# Substitutions in a minibinder against a copper(I)-binding protein

The target is the copper(I)-binding protein from Thiohalomonas denitrificans.

Target sequence: MMKVLKTLMIPAFLCLSAAVQAAGNGVMVEDPWIREAPPTSKAMAGYMVLHNHGENERALVAAQSPAYDNVMLHRTIVEDGLAKMVHQMKVTIPAGGSVTFEPKGYHLMLMKPKQALKAGEKVPVTLEFANGEKMELMYEVRPGGSMGGMSGEKMDHSSMSH

Starting binder sequence: EAAASGRFLFTLRFPPYIEEKEAEVREIIRELRREGFDVRARIVRVRVRRRRGSYAQLIIEARSAEALSRLLDSPEFDQLLMEAMYEEAQ

In silico complex, binder last:
Amino acid sequence: MMKVLKTLMIPAFLCLSAAVQAAGNGVMVEDPWIREAPPTSKAMAGYMVLHNHGENERALVAAQSPAYDNVMLHRTIVEDGLAKMVHQMKVTIPAGGSVTFEPKGYHLMLMKPKQALKAGEKVPVTLEFANGEKMELMYEVRPGGSMGGMSGEKMDHSSMSH
Amino acid sequence: EAAASGRFLFTLRFPPYIEEKEAEVREIIRELRREGFDVRARIVRVRVRRRRGSYAQLIIEARSAEALSRLLDSPEFDQLLMEAMYEEAQ
Repeated sequence: MMKVLKTLMIPAFLCLSAAVQAAGNGVMVEDPWIREAPPTSKAMAGYMVLHNHGENERALVAAQSPAYDNVMLHRTIVEDGLAKMVHQMKVTIPAGGSVTFEPKGYHLMLMKPKQALKAGEKVPVTLEFANGEKMELMYEVRPGGSMGGMSGEKMDHSSMSH
Repeated sequence: EAAASGRFLFTLRFPPYIEEKEAEVREIIRELRREGFDVRARIVRVRVRRRRGSYAQLIIEARSAEALSRLLDSPEFDQLLMEAMYEEAQ
């Protein structure tokens, strides 16, 4: 059994006020959102925090959305100055632990949007776990970075928002 | 950290398809340099053995830990990497 319990019991639970949640399976999803991208983009990124409040390890194995042709699980890996994204067959969430999706880590790769999606829109996404359970969520589309279709808006570099 | 290390040299290589994304890469680099982070990009042409032909390879160099961290935390870079990997798979 690997000891990756560093993120367990972190008092981050106080931040569950506004996030869409799916209850009833021991896993809770905090702050599910999708980064807005230019309309011609072939993929968009989805982020969230997965909390496993159950006594058993869980594994996210698939995701899907009617707004996209396909959704894949990916992880950014950096080794010796080489960055790449690697497809994940599953994302394991330890019992009592959490996994954060973020640019330098795990993300949903939401492929081939069927229509333009703008900041403020809500997108249905279904997560599927190894035990067959599914969670249906609404992901909020949020403004993209300065290189997206909103070149006049920039990431707030003064706060190092991550 | 009060003092950034100038000792880091990280090379980010992209699949050959990335040549179509050069403008996007340069804009990201320009923004980071405007914020004071020492990152650079260059294009290297690589001839492969006869079975594959030739291609351009984009290399990004981050010359401090802070510059690398800012690049890796950038949603713009994340989007660029996703698009490059998607196009390579086509």

Structures and binding changes alike are computed predictions, not laboratory measurements.

## Step 1: D78->E + M82->L

On the starting binder, D78->E + M82->L is predicted to tighten binding. Both positions lie in helix 3. E78, one carbon longer, keeps the salt bridge to target R35, the hydrogen bond to Y47 and the packing against P103. In a shifted pose, binder L82 still meets target M44, A45 and M109, but leaves A43, M85 and H107. These contacts do not explain the gain, and neither substitution can be credited alone. The pair is carried forward as the incumbent.

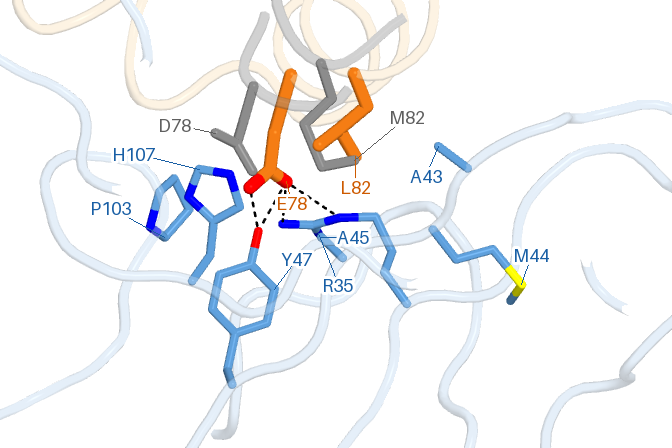
D78->E + M82->L, with old side chains gray, new ones orange, and target residues including R35, M44 and Y47 blue. Only one of the repeated predictions is pictured each time, with dashes for its possible hydrogen bonds; some don't hold up in repeat predictions, and the text doesn't count them.

## Step 2: L9->I + Q79->E

When L9->I + Q79->E enters the incumbent, predicted binding declines. In helix 3, Q79 hydrogen-bonds to the backbone of target A43, whereas E79 only rests against P38, perhaps because a carboxylate lacks the amide's donor. The pose shifts, and I9 in strand 1 pairs with the backbone of target G81 and A83, while binder E83 loses its hydrogen bond to target S41.

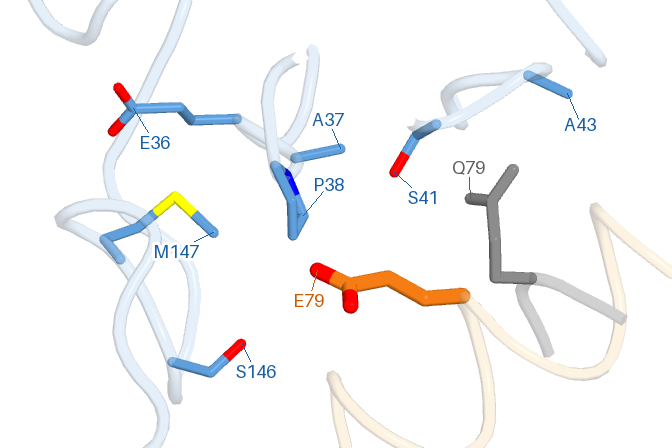
Q79->E with target A37, P38, S41 and A43.

## Step 3: L9->R + Y86->L

Consider L9->R + Y86->L, which is expected to worsen binding. Y86 in helix 3 lies against target K42, M111 and K112; the smaller leucine misses K112, and the pose moves. Binder position 9 only grazes the target before and after. Losing the ring may matter, but its effect is not isolated.

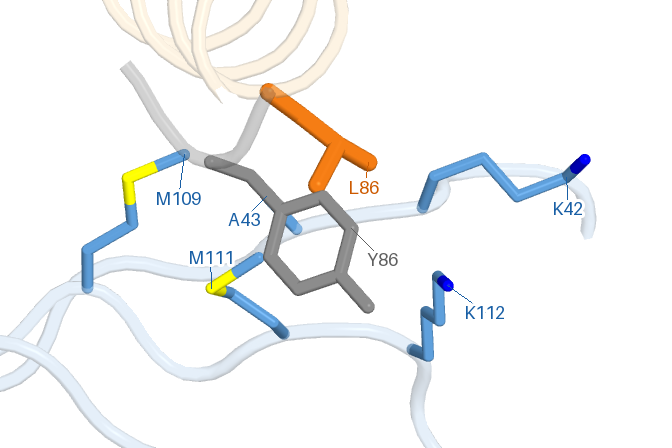
Y86->L with target K42, M111 and K112.

## Step 4: E78->L + Q79->V

With E78->L + Q79->V in place, modelled engagement is far worse than the incumbent's. No reliable pose emerges, so the new contacts are unknown. Hydrocarbon side chains cannot replace the polar bonds to target R35, Y47 and the A43 backbone, a likely reason for the drop.

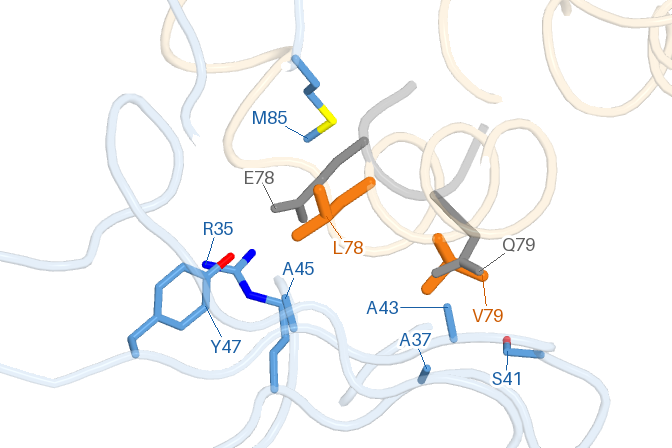
E78->L + Q79->V with target R35, A43 and Y47.

## Step 5: L81->F

For L81->F, the prediction is tighter binding. Leucine at this helix 3 position touches target M85; phenylalanine reaches K84 as well. The broad ring probably covers this target strand better, although binder M85 loses contact with target M109. F81 joins the incumbent.

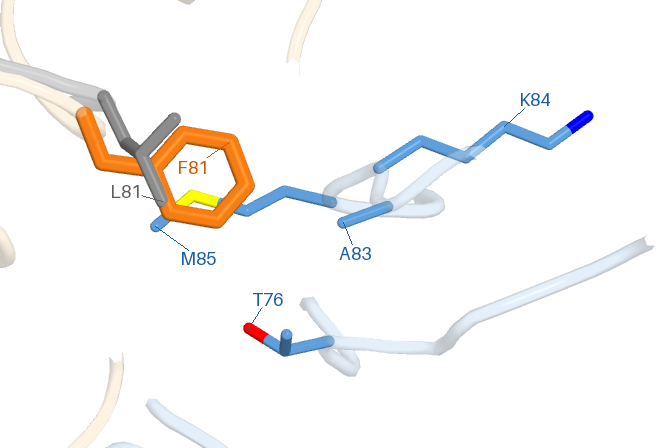
L81->F with target A83, K84 and M85.

## Step 6: Q79->N + L82->I

When Q79->N + L82->I is introduced, computed binding falls sharply, and the binder cannot be placed with confidence. In the incumbent, Q79 touches target A37 and bonds to the A43 backbone, while binder L82 nestles among target M44, A45, M85 and M109. Asparagine may be too short, or isoleucine's branch near the backbone may fit poorly.

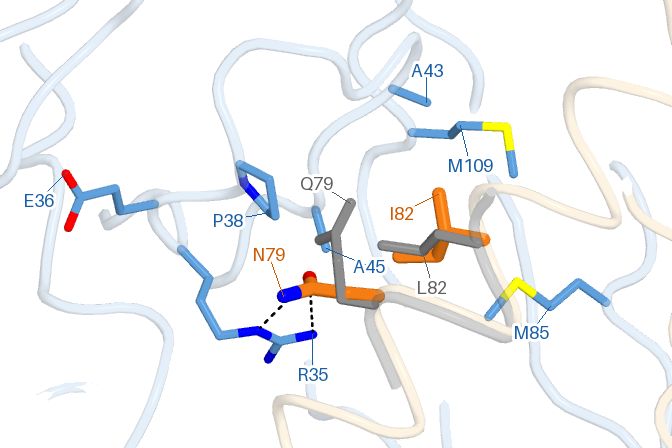
Q79->N + L82->I with target A43, A45, M85 and M109.

## Step 7: L9->G + E83->R

Take L9->G + E83->R, which is predicted to weaken binding. In helix 3, R83 gives up glutamate's hydrogen bond to target S41 and finds no lasting partner. Strand 1 also slips: G9 replaces binder R7 in pairing with the backbone of target G81 and A83. Either change could be responsible.

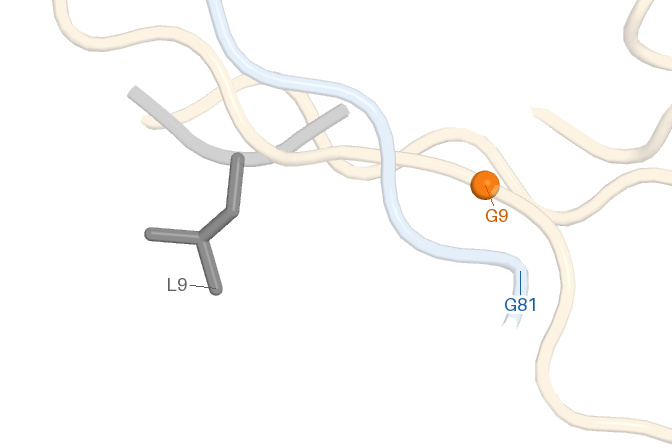
L9->G with target G81, the old binder overlaid on the new pose.

## Step 8: L9->R

With L9->R alone, the target is predicted to be engaged less well than by the incumbent. L9 only brushes target L82, while R9 makes a backbone hydrogen bond to target G81. However, binder R7 loses its backbone pairing and F8 leaves target A83. A lightly contacting residue may therefore help set how the strands align.

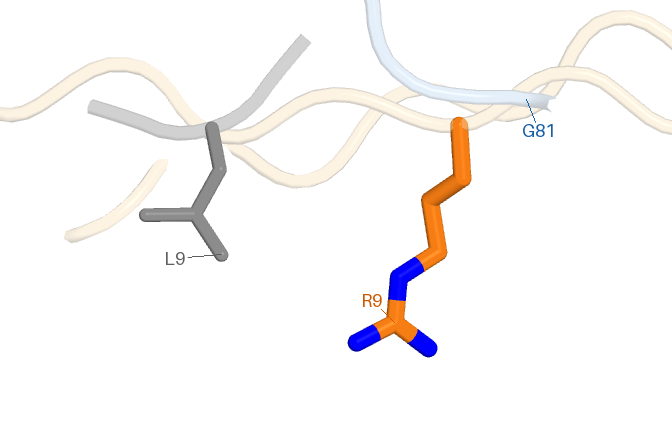
L9->R with target G81, the old binder overlaid on the new pose.

## Step 9: L72->Y + P75->A

As for L72->Y + P75->A, modelled binding is much looser. Y72 in helix 2 keeps contact with target K104 and adds T76, but A75 in helix 3 loses proline's packing and backbone hydrogen bond with target R35. The pose shifts, and binder S69 and D73 lose their polar bonds to K104. These losses plausibly outweigh the added packing.

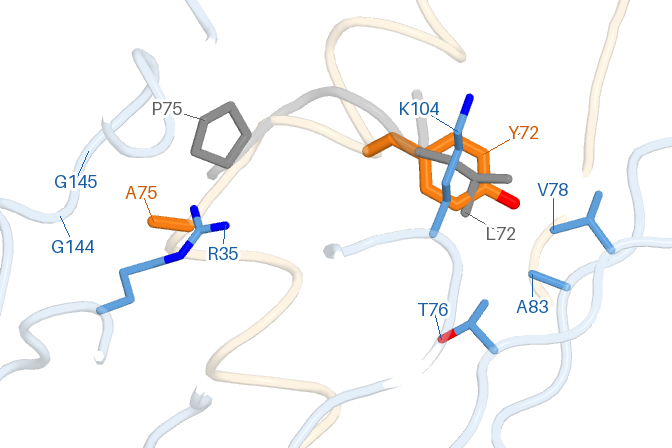
L72->Y + P75->A with target R35, T76 and K104.

## Step 10: E83->N + Y86->M

When E83->N + Y86->M goes into the incumbent, predicted binding declines steeply. N83 bonds to the backbone of target K42 instead of to S41. M86 retains tyrosine's contacts with target K42, M111 and K112 and adds M109. The contacts do not explain so large a drop, though the missing charge or ring may contribute.

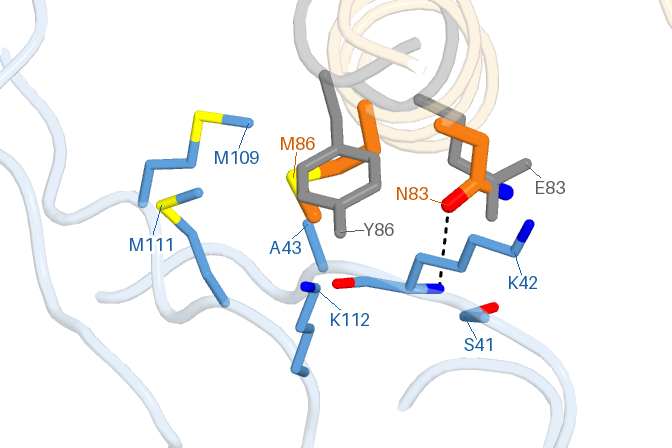
E83->N + Y86->M with target S41, K42, M109 and M111.

## Step 11: F81->I

Consider F81->I, which is expected to weaken binding. Isoleucine keeps target M85 but loses K84, and backbone pairing with the target passes from binder R7 to L9. The ring's reach may help hold the pose.

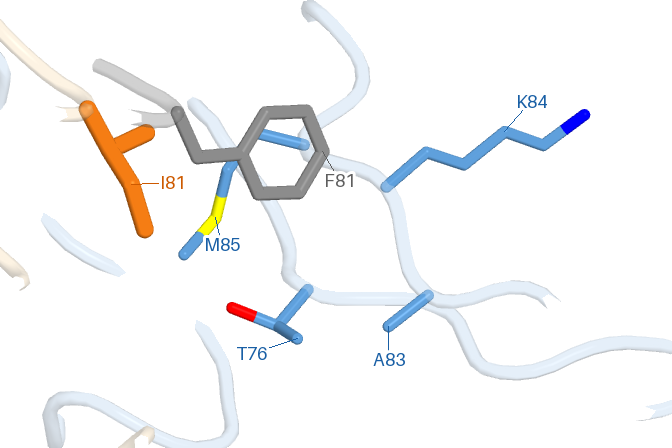
F81->I with target A83, K84 and M85.

## Step 12: F8->Y

With F8->Y in strand 1, computed engagement is poorer than the incumbent's. F8 sits against target A83, whereas Y8 lies against V78 and G81, and binder R7 loses its backbone pairing. The added hydroxyl may be unwelcome in the ring's original nonpolar setting.

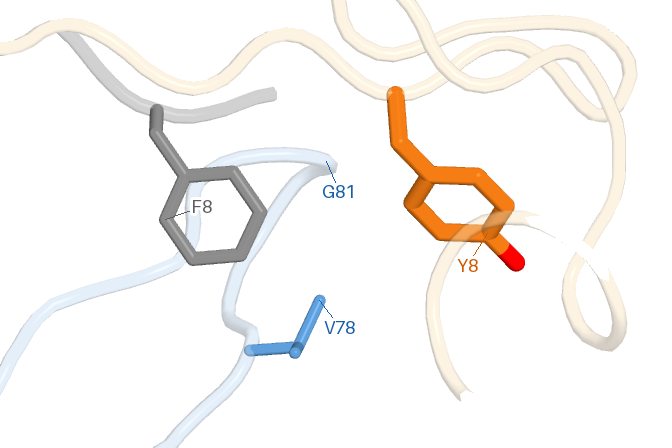
F8->Y with target V78 and G81, the old binder overlaid on the new pose.

## Step 13: D73->Y

For D73->Y, the prediction is far looser binding, with no dependable pose. D73 in helix 2 forms a salt bridge with target K104, which neutral tyrosine cannot make. Lost charge, added bulk or both probably account for the result.

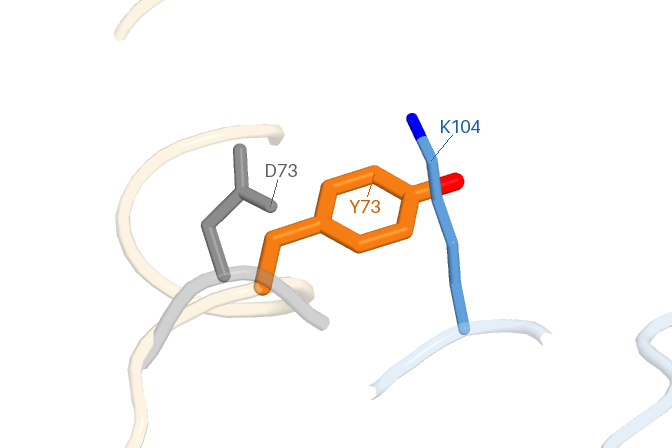
D73->Y with target K104.

## Step 14: G6->H + D73->E

When G6->H + D73->E is introduced, modelled binding declines. E73 preserves the salt bridge and also packs against target K104. In strand 1, G6 skims target G81, while H6 has no consistent contact. The contacts offer no clear cause, and either substitution could carry the cost.

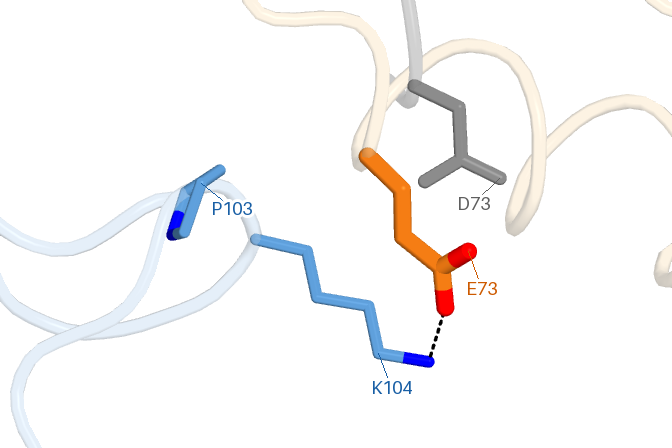
D73->E with target P103 and K104.

## Step 15: M85->Q

Take M85->Q, which is predicted to improve binding. The binder's methionine in helix 3 simply rests against target M85. Glutamine keeps that contact, adds target K84 and hydrogen-bonds to the target M85 backbone, suggesting that an amide suits this stretch of strand. Binder Q79 also gains a hydrogen bond to target R35, while E76 and F81 reach target G145 and A83, respectively. Q85 joins the incumbent.

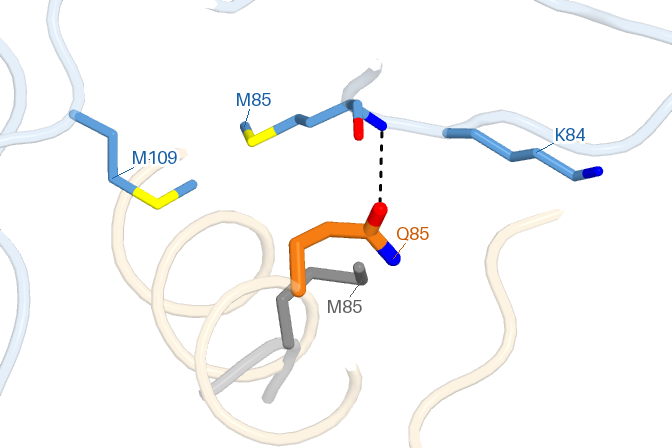
Binder M85->Q with target K84, M85 and M109, the old binder overlaid on the new pose.

## Step 16: E27->R + F81->L

With E27->R + F81->L in place, predicted engagement is far worse than the incumbent's. Position 27 in helix 1 has no stable target contact in either form. L81 keeps target M85 but loses A83 and K84, and binder R7 again loses its pairing. This resembles step 11, although an indirect effect of the charge reversal cannot be excluded.

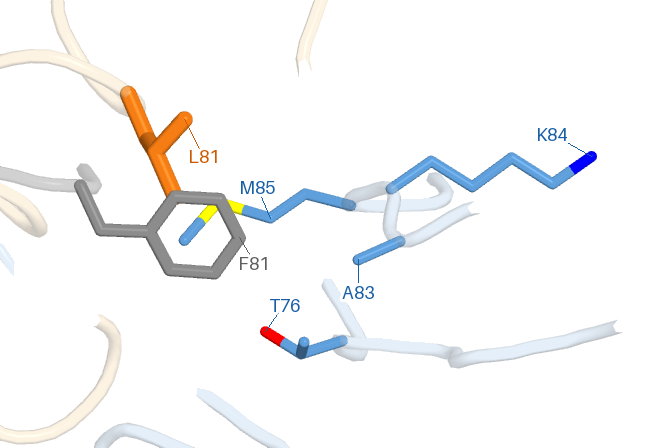
F81->L with target A83, K84 and M85.

## The final design

The best design is the incumbent from step 15, carrying D78->E + L81->F + M82->L + M85->Q. Its predicted binding is far better than the starting binder's, and its interface is modelled with confidence.

Final binder sequence: EAAASGRFLFTLRFPPYIEEKEAEVREIIRELRREGFDVRARIVRVRVRRRRGSYAQLIIEARSAEALSRLLDSPEFEQLFLEAQYEEAQ

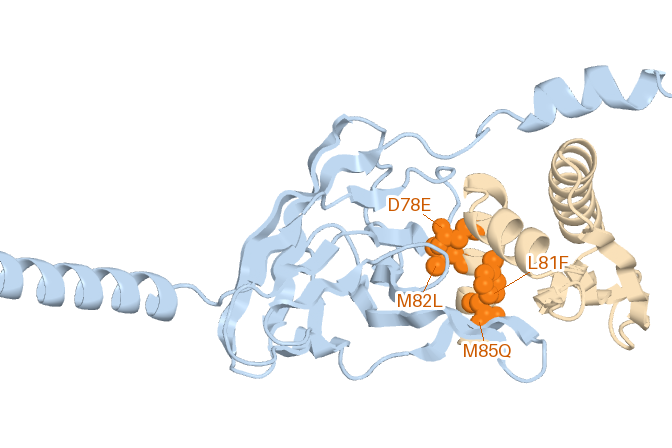
The final complex, with the target pale blue, the binder pale orange and side chains that differ from the start as orange spheres.

## What this target wants from a binder

The predictions favor an interface centred on binder helix 3. Its nonpolar contacts include an aromatic F81 over target A83, K84 and M85, and leucine at 82 against target M44, A45 and M109. Around them, the favored polar groups are an acid at 78 for target R35 and Y47, and glutamines at 79 and 85 for the target backbone at A43 and M85. Binder E83, bonded to target S41, and Y86, against target K42, M111 and K112, also appear worth keeping. The evidence for positions 78, 79, 82, 83 and 86 comes only from paired substitutions.

Outside that helix, the predictions favor aspartate at binder 73 facing target K104, and F8 and L9 in a strand that pairs through R7 with target G81 and A83. They disfavor stripping out the polar anchors, replacing the ring at 81 with an aliphatic side chain, and substitutions that shift the strand pairing, even when new contacts appear in exchange.